# Reshaping a minibinder for a radical SAM-associated protein

The target is a TIGR03936 family radical SAM-associated protein from Eubacteriales, possibly a single domain of it: MRIRCKFTKLGYVKFVGHLDTVRMFQRAIRVARIPIAYSQGFNPHAKVYFAMPLSVGVGSTGEYIDIITKEDVDVTKAKEVLNTILPEGIRVLEATAITEGTPSLMSLVTTADYKVVFTQGALTSEDMAHIQERINAESLVVLKKGKKKTSEVDIKPLVKAFEIVEQEGTVEIHMQVAAGSASNLSVDLLLKALIEKELETLDYSVERLELYAGEENAIVPLIQVGASHA

The starting binder has 86 residues: GESDLDFDEIKELIDKEIEEVKKQGKVEGALKLLQKHIDLLKEKVDDQAKKNEVANAVMTNAGATDSVDDIIVALKMLYNQVKQLN

Predicted structure:
Amino acid sequence: MRIRCKFTKLGYVKFVGHLDTVRMFQRAIRVARIPIAYSQGFNPHAKVYFAMPLSVGVGSTGEYIDIITKEDVDVTKAKEVLNTILPEGIRVLEATAITEGTPSLMSLVTTADYKVVFTQGALTSEDMAHIQERINAESLVVLKKGKKKTSEVDIKPLVKAFEIVEQEGTVEIHMQVAAGSASNLSVDLLLKALIEKELETLDYSVERLELYAGEENAIVPLIQVGASHA
Amino acid sequence: GESDLDFDEIKELIDKEIEEVKKQGKVEGALKLLQKHIDLLKEKVDDQAKKNEVANAVMTNAGATDSVDDIIVALKMLYNQVKQLN
């Protein structure tokens, strides 16, 4: 049986690296007595698949793990038991069975939503006007350093949606960007292209909100791809 | 040798090697290809801690699969993420 879990990574655990996050899930699966399948080959591993690693320090409400079990399990009970064992800040929000033949999580990822929150006073009105002007341009060219030459890369096609929201002196940027094996745009690269100040001097947080499969006009959250009906 | 390649040249090498690994269809060969590129890409980026974070995460995901196609997906994710660390 293939079980897909949508989970959070919030609070202090957002500073825990991906390998340690994997270990936390492997321990929780063992303690929950979920009958996990193992890979074959030279070095057998528990069959858990993550959709995409999350950078250290980035929070999330939309991470994904697929767990392969040797036999059918009660998905609702598995979710409940995992949530009693997983550390604070890692919480399974949704769990569903996935139909046989559904592509791997890693291969499905095409798009990610992010929220970037700047604290009060971090960005001036001039900064925000500049960001809006740059994101509205037909192209957004960044320089790529090489040993032999510097080349230009237009990252505008990798930005699928972008919105600035001001609330009570804080500035929120909601962005939808390419993510995965076909193409990818890091939040850091996009912010560096839009903001002339050095990011290291700014007080802000980054949260990944959701991961999607599908093409430009028909993206769906990963929880919906291959979901079985009970 | 290959340690002198820039990111564009590494991309061309990866695409060529992917075609050969697909033809052979062996998980062992695909994992060797992934490890080779982890090693090459570690030499291209100055932020050693960030490189190790990305490489370890990608290798962890690839090591859980018996699929050549999924290892290729992992290699492409590795390349895409590491090239943007500069």

The binder's third and fourth helices lie across a site that includes the target's H18 helix, V48–F50 strand and loops around P53 and S181. A lysine-rich target stretch, K144–K149, sits alongside. Every structure here is modelled, and each effect on binding comes from a calculation rather than an experiment.

Each round modifies the running best. Residues are the binder's unless marked as the target's.

## Round 1: S3→E and I14→M

Problem: Neither S3, in the opening loop, nor I14, in helix 1, holds a steady contact with the target. Do S3→E and I14→M affect binding?

Solution: They seem to: predicted binding improves, and this becomes the running best. Neither new side chain settles against the target, so contacts don't explain the gain.

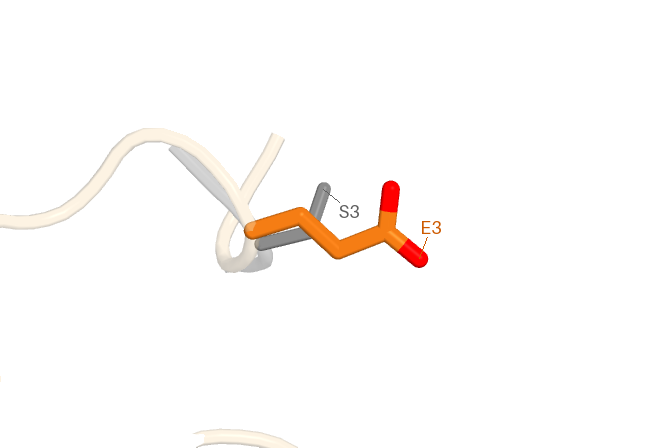
S3→E, with no target residue near enough to draw; close-ups show old side chains in gray, new ones in orange and target residues in blue. Dashes in these pictures mark polar contacts in a single prediction; only those that persist from model to model count as bonds in the text.

## Round 2: F7→Y, K44→H and T60→Q

Problem: F7 rests against target K144, K44 in helix 2 has no steady partner, and T60 in helix 3 touches target H18, L19 and V22. Would F7→Y, K44→H and T60→Q strengthen the grip?

Solution: Yes, the predicted grip is far stronger, and all three carry forward. Q60 hydrogen-bonds to target H18 and the backbone of target V48, while lying against target V22 and F50. Y7 loses contact, H44 meets target K147, and D6 now bonds to that loop's backbone. Glutamine's reach and the removal of a positive charge near lysines may both help.

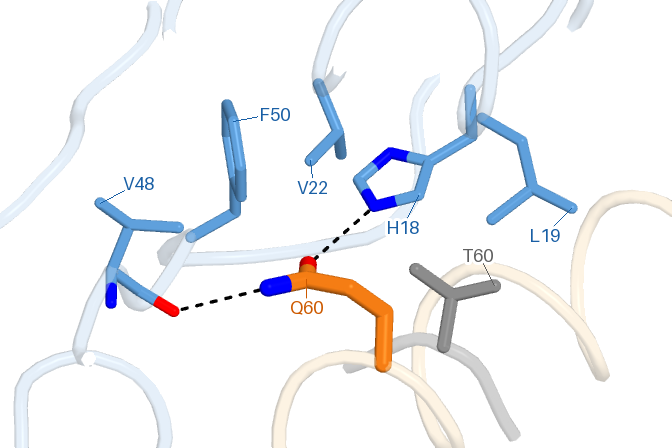
T60→Q with target H18, L19, V22, V48 and F50.

## Round 3: E3→R and T65→R

Problem: E3 now makes a backbone hydrogen bond to target K147, and T65, just after helix 3, grazes target Y49. With E3→R and T65→R, is the binder stronger or weaker?

Solution: Much weaker, by prediction. R3 keeps the backbone bond and R65 bonds to target H45, but E53 and V54 lose contacts. Extra positive charge may suit this lysine-bearing surface poorly.

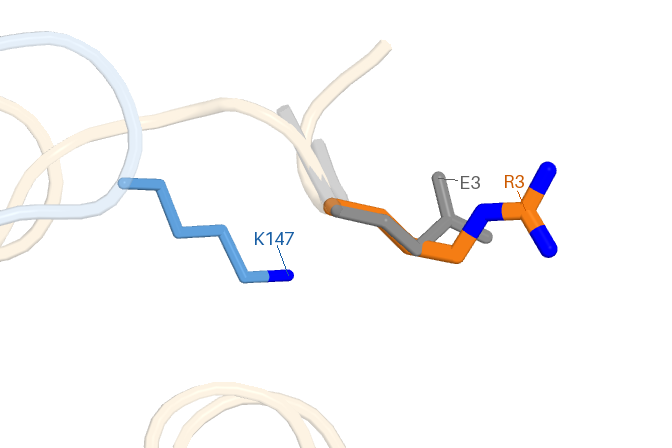
E3→R with target K147.

## Round 4: E53→L, A64→E and Q81→K

Problem: In helix 3, E53 bonds to the backbone of target H18 and touches target V56, while A64 sits against target Y49. Q81, in helix 4, contacts target P53 and N184. Is binding preserved with E53→L, A64→E and Q81→K?

Solution: No, predicted binding falls sharply, and the variant has no reliable placement on the target. Glutamate may be too large for alanine's spot, but any of the three could be responsible.

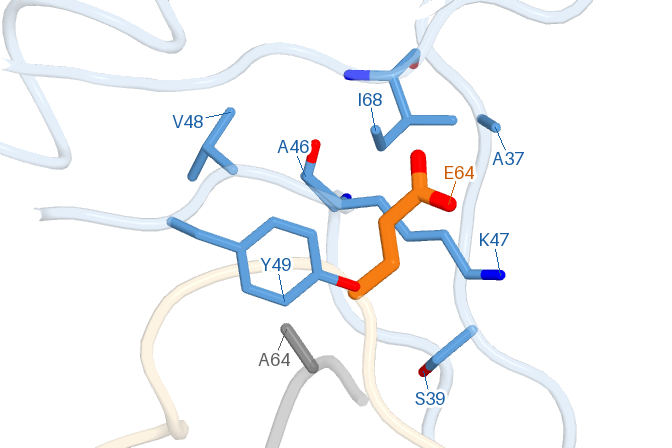
A64→E, overlaid on the earlier design's pose, with target residues including S39, K47, V48 and Y49.

## Round 5: E3→P, M77→F and Q84→R

Problem: E3 holds target K147. In helix 4, M77 nestles among target M52, P53, M106, G180 and S181, and Q84 bonds to target N184 and S186. Would E3→P, M77→F and Q84→R make it bind less well?

Solution: Yes, far less well in the model. F77 keeps methionine's neighbors, but P3 and R84 have no steady partners, and D6 loses its hydrogen bonds. Losing polar anchors at both ends of the binder is a plausible cause.

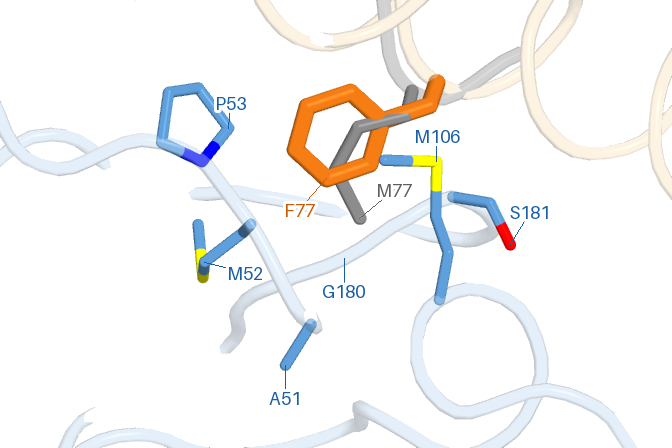
M77→F with target A51, M52, P53, M106, G180 and S181.

## Round 6: E43→D, Q60→A and D66→E

Problem: E43 and D66 form salt bridges with target K147 and K47, respectively, and Q60 links the target's helix and strand. Do E43→D, Q60→A and D66→E affect binding?

Solution: They seem to: predicted binding weakens. E66 keeps its salt bridge, but D43 only brushes target K147, and A60 cannot make glutamine's side-chain bonds. The shortened residues probably lack the necessary reach.

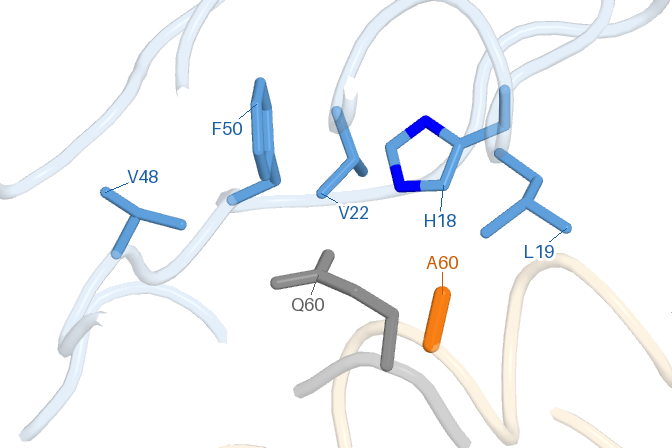
Q60→A with target H18, L19, V22, V48 and F50.

## Round 7: A57→L, G63→L and Q81→V

Problem: A57 touches target H18 and P53, G63 skims target S39 and H45, and Q81 lies against target P53 while bonding to target N184. Would A57→L, G63→L and Q81→V strengthen the grip?

Solution: Yes, the model favors this variant, making it the running best. L57 additionally reaches target F50 and M52, L63 leans on target H45, and V81 keeps target P53 while giving up the hydrogen bond. Burying more nonpolar surface likely helps, though no change is tested alone.

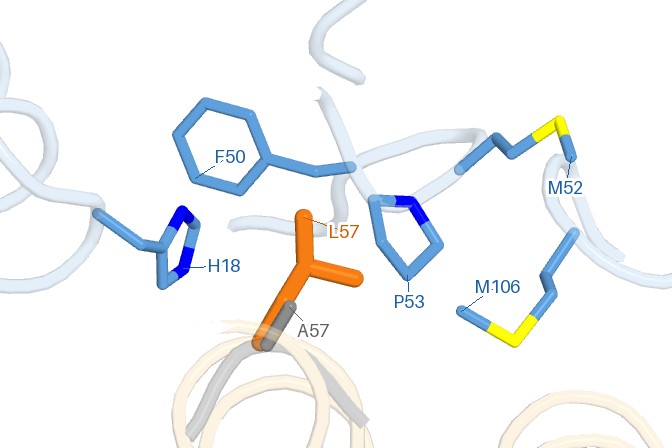
A57→L with target H18, F50, M52, P53 and M106.

## Round 8: D6→S, L57→A and N80→H

Problem: D6 bonds to the target's K147–K149 backbone, L57 lies against target H18, F50, M52 and P53, and N80 bonds to target G180, S181 and N184. Is the D6→S, L57→A, N80→H variant stronger or weaker?

Solution: Neither: it is predicted to be about level, so the running best stays. S6 lets go and A57 touches less. However, H80 spreads over target S181–S183, and salt bridges appear from D46 to target K145 and from K50 to target D188. These gains may offset the losses.

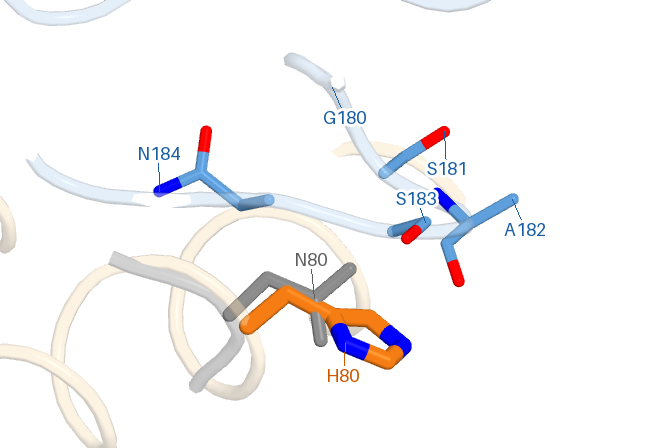
N80→H with target G180 through N184.

## Round 9: D6→H, V54→I and A64→G

Problem: D6 grips the target's lysine loop, V54 touches target P53, and A64 both rests on and bonds to target Y49. Is binding preserved with D6→H, V54→I and A64→G?

Solution: No, predicted binding drops. I54 keeps its contact, but H6 merely touches target K149, and G64 retains only the backbone bond. Loosening the loop and removing alanine's methyl group may both cost something, with no new contacts to compensate.

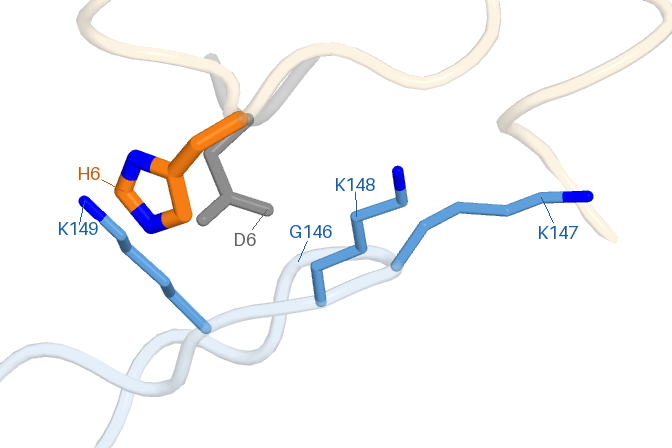
D6→H with target G146 through K149.

## Round 10: E3→S, G29→N and H37→Y

Problem: E3 bonds to target K147 through its backbone, while G29 and H37 in helix 2 have no steady target partners. Would E3→S, G29→N and H37→Y make it bind less well?

Solution: No, it is expected to bind about as well, and the running best stands. S3 makes the same bond, which needs no particular side chain, and N29 and Y37 stay off the interface.

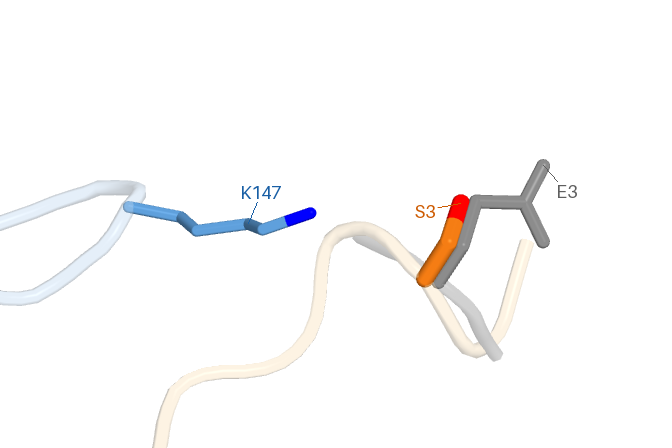
E3→S with target K147.

## Round 11: V73→P and M77→I

Problem: Both positions lie in helix 4, V73 against target M106 and S107, and M77 between the target's P53 and S181 loops. Do V73→P and M77→I affect binding?

Solution: They seem to: computed binding weakens. Both keep their neighbors, although E3 and D6 lose contacts elsewhere. Proline may strain the helix, and branched isoleucine may fit less comfortably than flexible methionine.

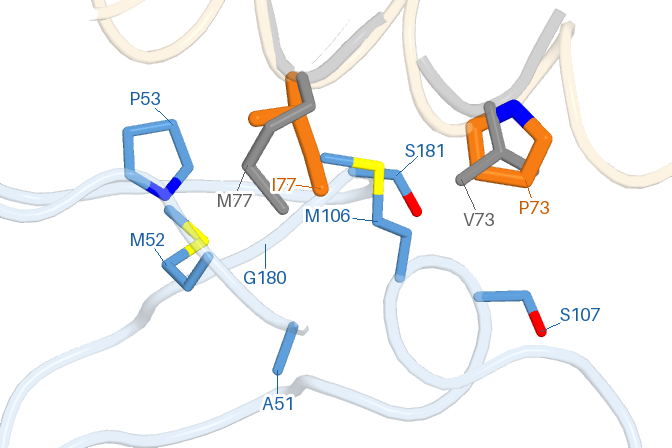
M77→I and V73→P with target residues including M52, P53, M106, S107 and S181.

## Round 12: L5→I, E53→K and L57→T

Problem: L5 grazes the target's lysine loop, E53 contacts target G17, H18 and V56, and L57 reaches target F50 and M52. Would L5→I, E53→K and L57→T strengthen the grip?

Solution: No, the predicted grip is much weaker. I5 makes no steady contact, K53 keeps only target V56, and T57 loses target F50 and M52. Alanine at 57 lost those too in a variant that held level, so suspicion falls on the charge reversal at 53 or threonine's polar, branched shape.

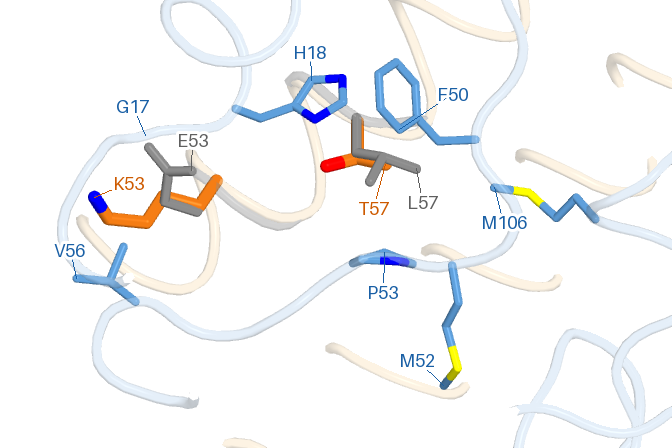
L57→T and E53→K with target residues including G17, H18, F50, M52 and V56.

## Round 13: K76→Y and N80→W

Problem: K76 lies against target S181, and N80 hydrogen-bonds along the same loop. With K76→Y and N80→W, is the binder stronger or weaker?

Solution: Neither: the prediction is about even, and the running best is kept. Y76 still touches target S181, while W80 bonds to its backbone and covers target S181–S183. This edge apparently accommodates rings without rewarding them.

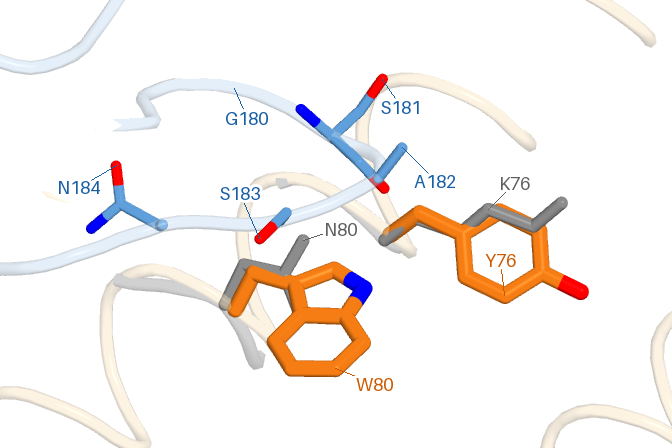
N80→W and K76→Y with target G180 through N184.

## Round 14: E53→D, L57→I and L63→F

Problem: Along helix 3, E53 spans target G17, H18 and V56, L57 meets target H18, F50, M52 and P53, and L63 touches target H45. Is binding preserved with E53→D, L57→I and L63→F?

Solution: No, modelled binding is reduced. D53 keeps its hydrogen bond but loses target V56, I57 loses target M52, and F63 gains no new partner. Even similar chemistry may fall short when length or branching differs.

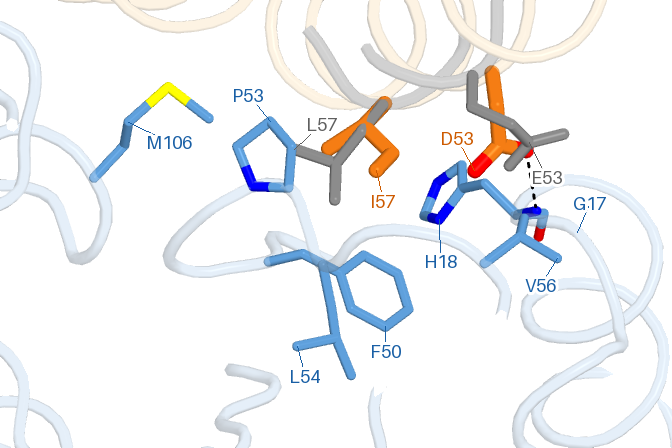
L57→I and E53→D with target residues including G17, H18, F50, P53 and V56.

## Round 15: Y7→R, E43→K and K50→L

Problem: Y7 has no steady partner, E43 makes a backbone bond to target K147, and K50 brushes target D188. Would Y7→R, E43→K and K50→L make it bind less well?

Solution: Yes, it is predicted to bind less well. R7 sits close to the positive charge of target K144, K43 loses contact, and L50 only skims target S55. E3 and D6 also lose bonds to target K147. Repulsion from the lysines is a likely contributor.

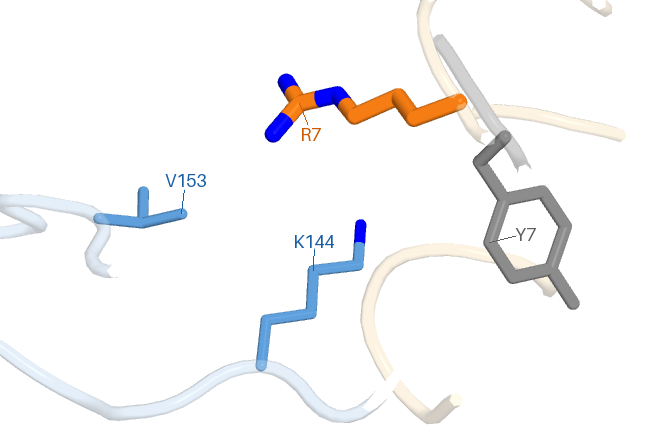
Y7→R with target K144 and V153.

## What this target wants

The overall best comes from round 7 and is predicted to bind far better than the start, with a confidently modelled interface. It carries S3→E, F7→Y, I14→M, K44→H, A57→L, T60→Q, G63→L and Q81→V.

Its sequence: GEEDLDYDEIKELMDKEIEEVKKQGKVEGALKLLQKHIDLLKEHVDDQAKKNEVANLVMQNALATDSVDDIIVALKMLYNVVKQLN

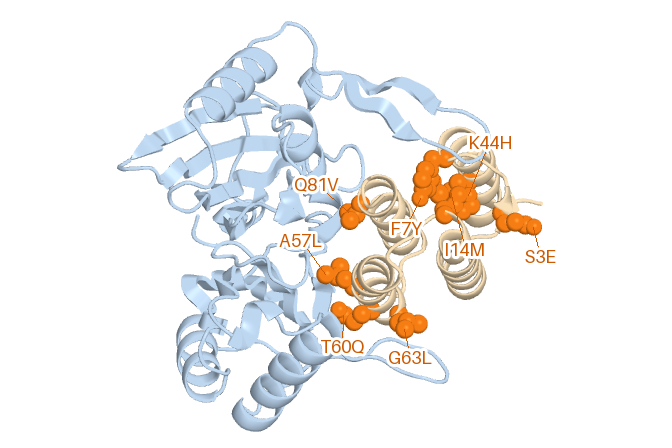
The final complex, with the target pale blue, the binder pale orange and side chains that differ from the start as orange spheres.

Because changes came in groups, single-position lessons are inferences. The predictions favor a nonpolar center of L57, V73, M77 and V81 against the target's F50–P53 segment and M106, with L63 on target H45 and small A64 against target Y49. Around it, they favor polar side chains with reach: E53 by target H18, Q60 linking target H18 and V48, and Q84 on the target's N184–S186 loop. Acidic D6, E9, E43 and D66 suit the target's lysines, though D6 appears replaceable when other contacts compensate. Positions 29, 37, 76 and 80 seem tolerant.

The predictions argue against adding positive charge near the target's lysines, shortening Q60, replacing E53 or A64, and putting proline in helix 4.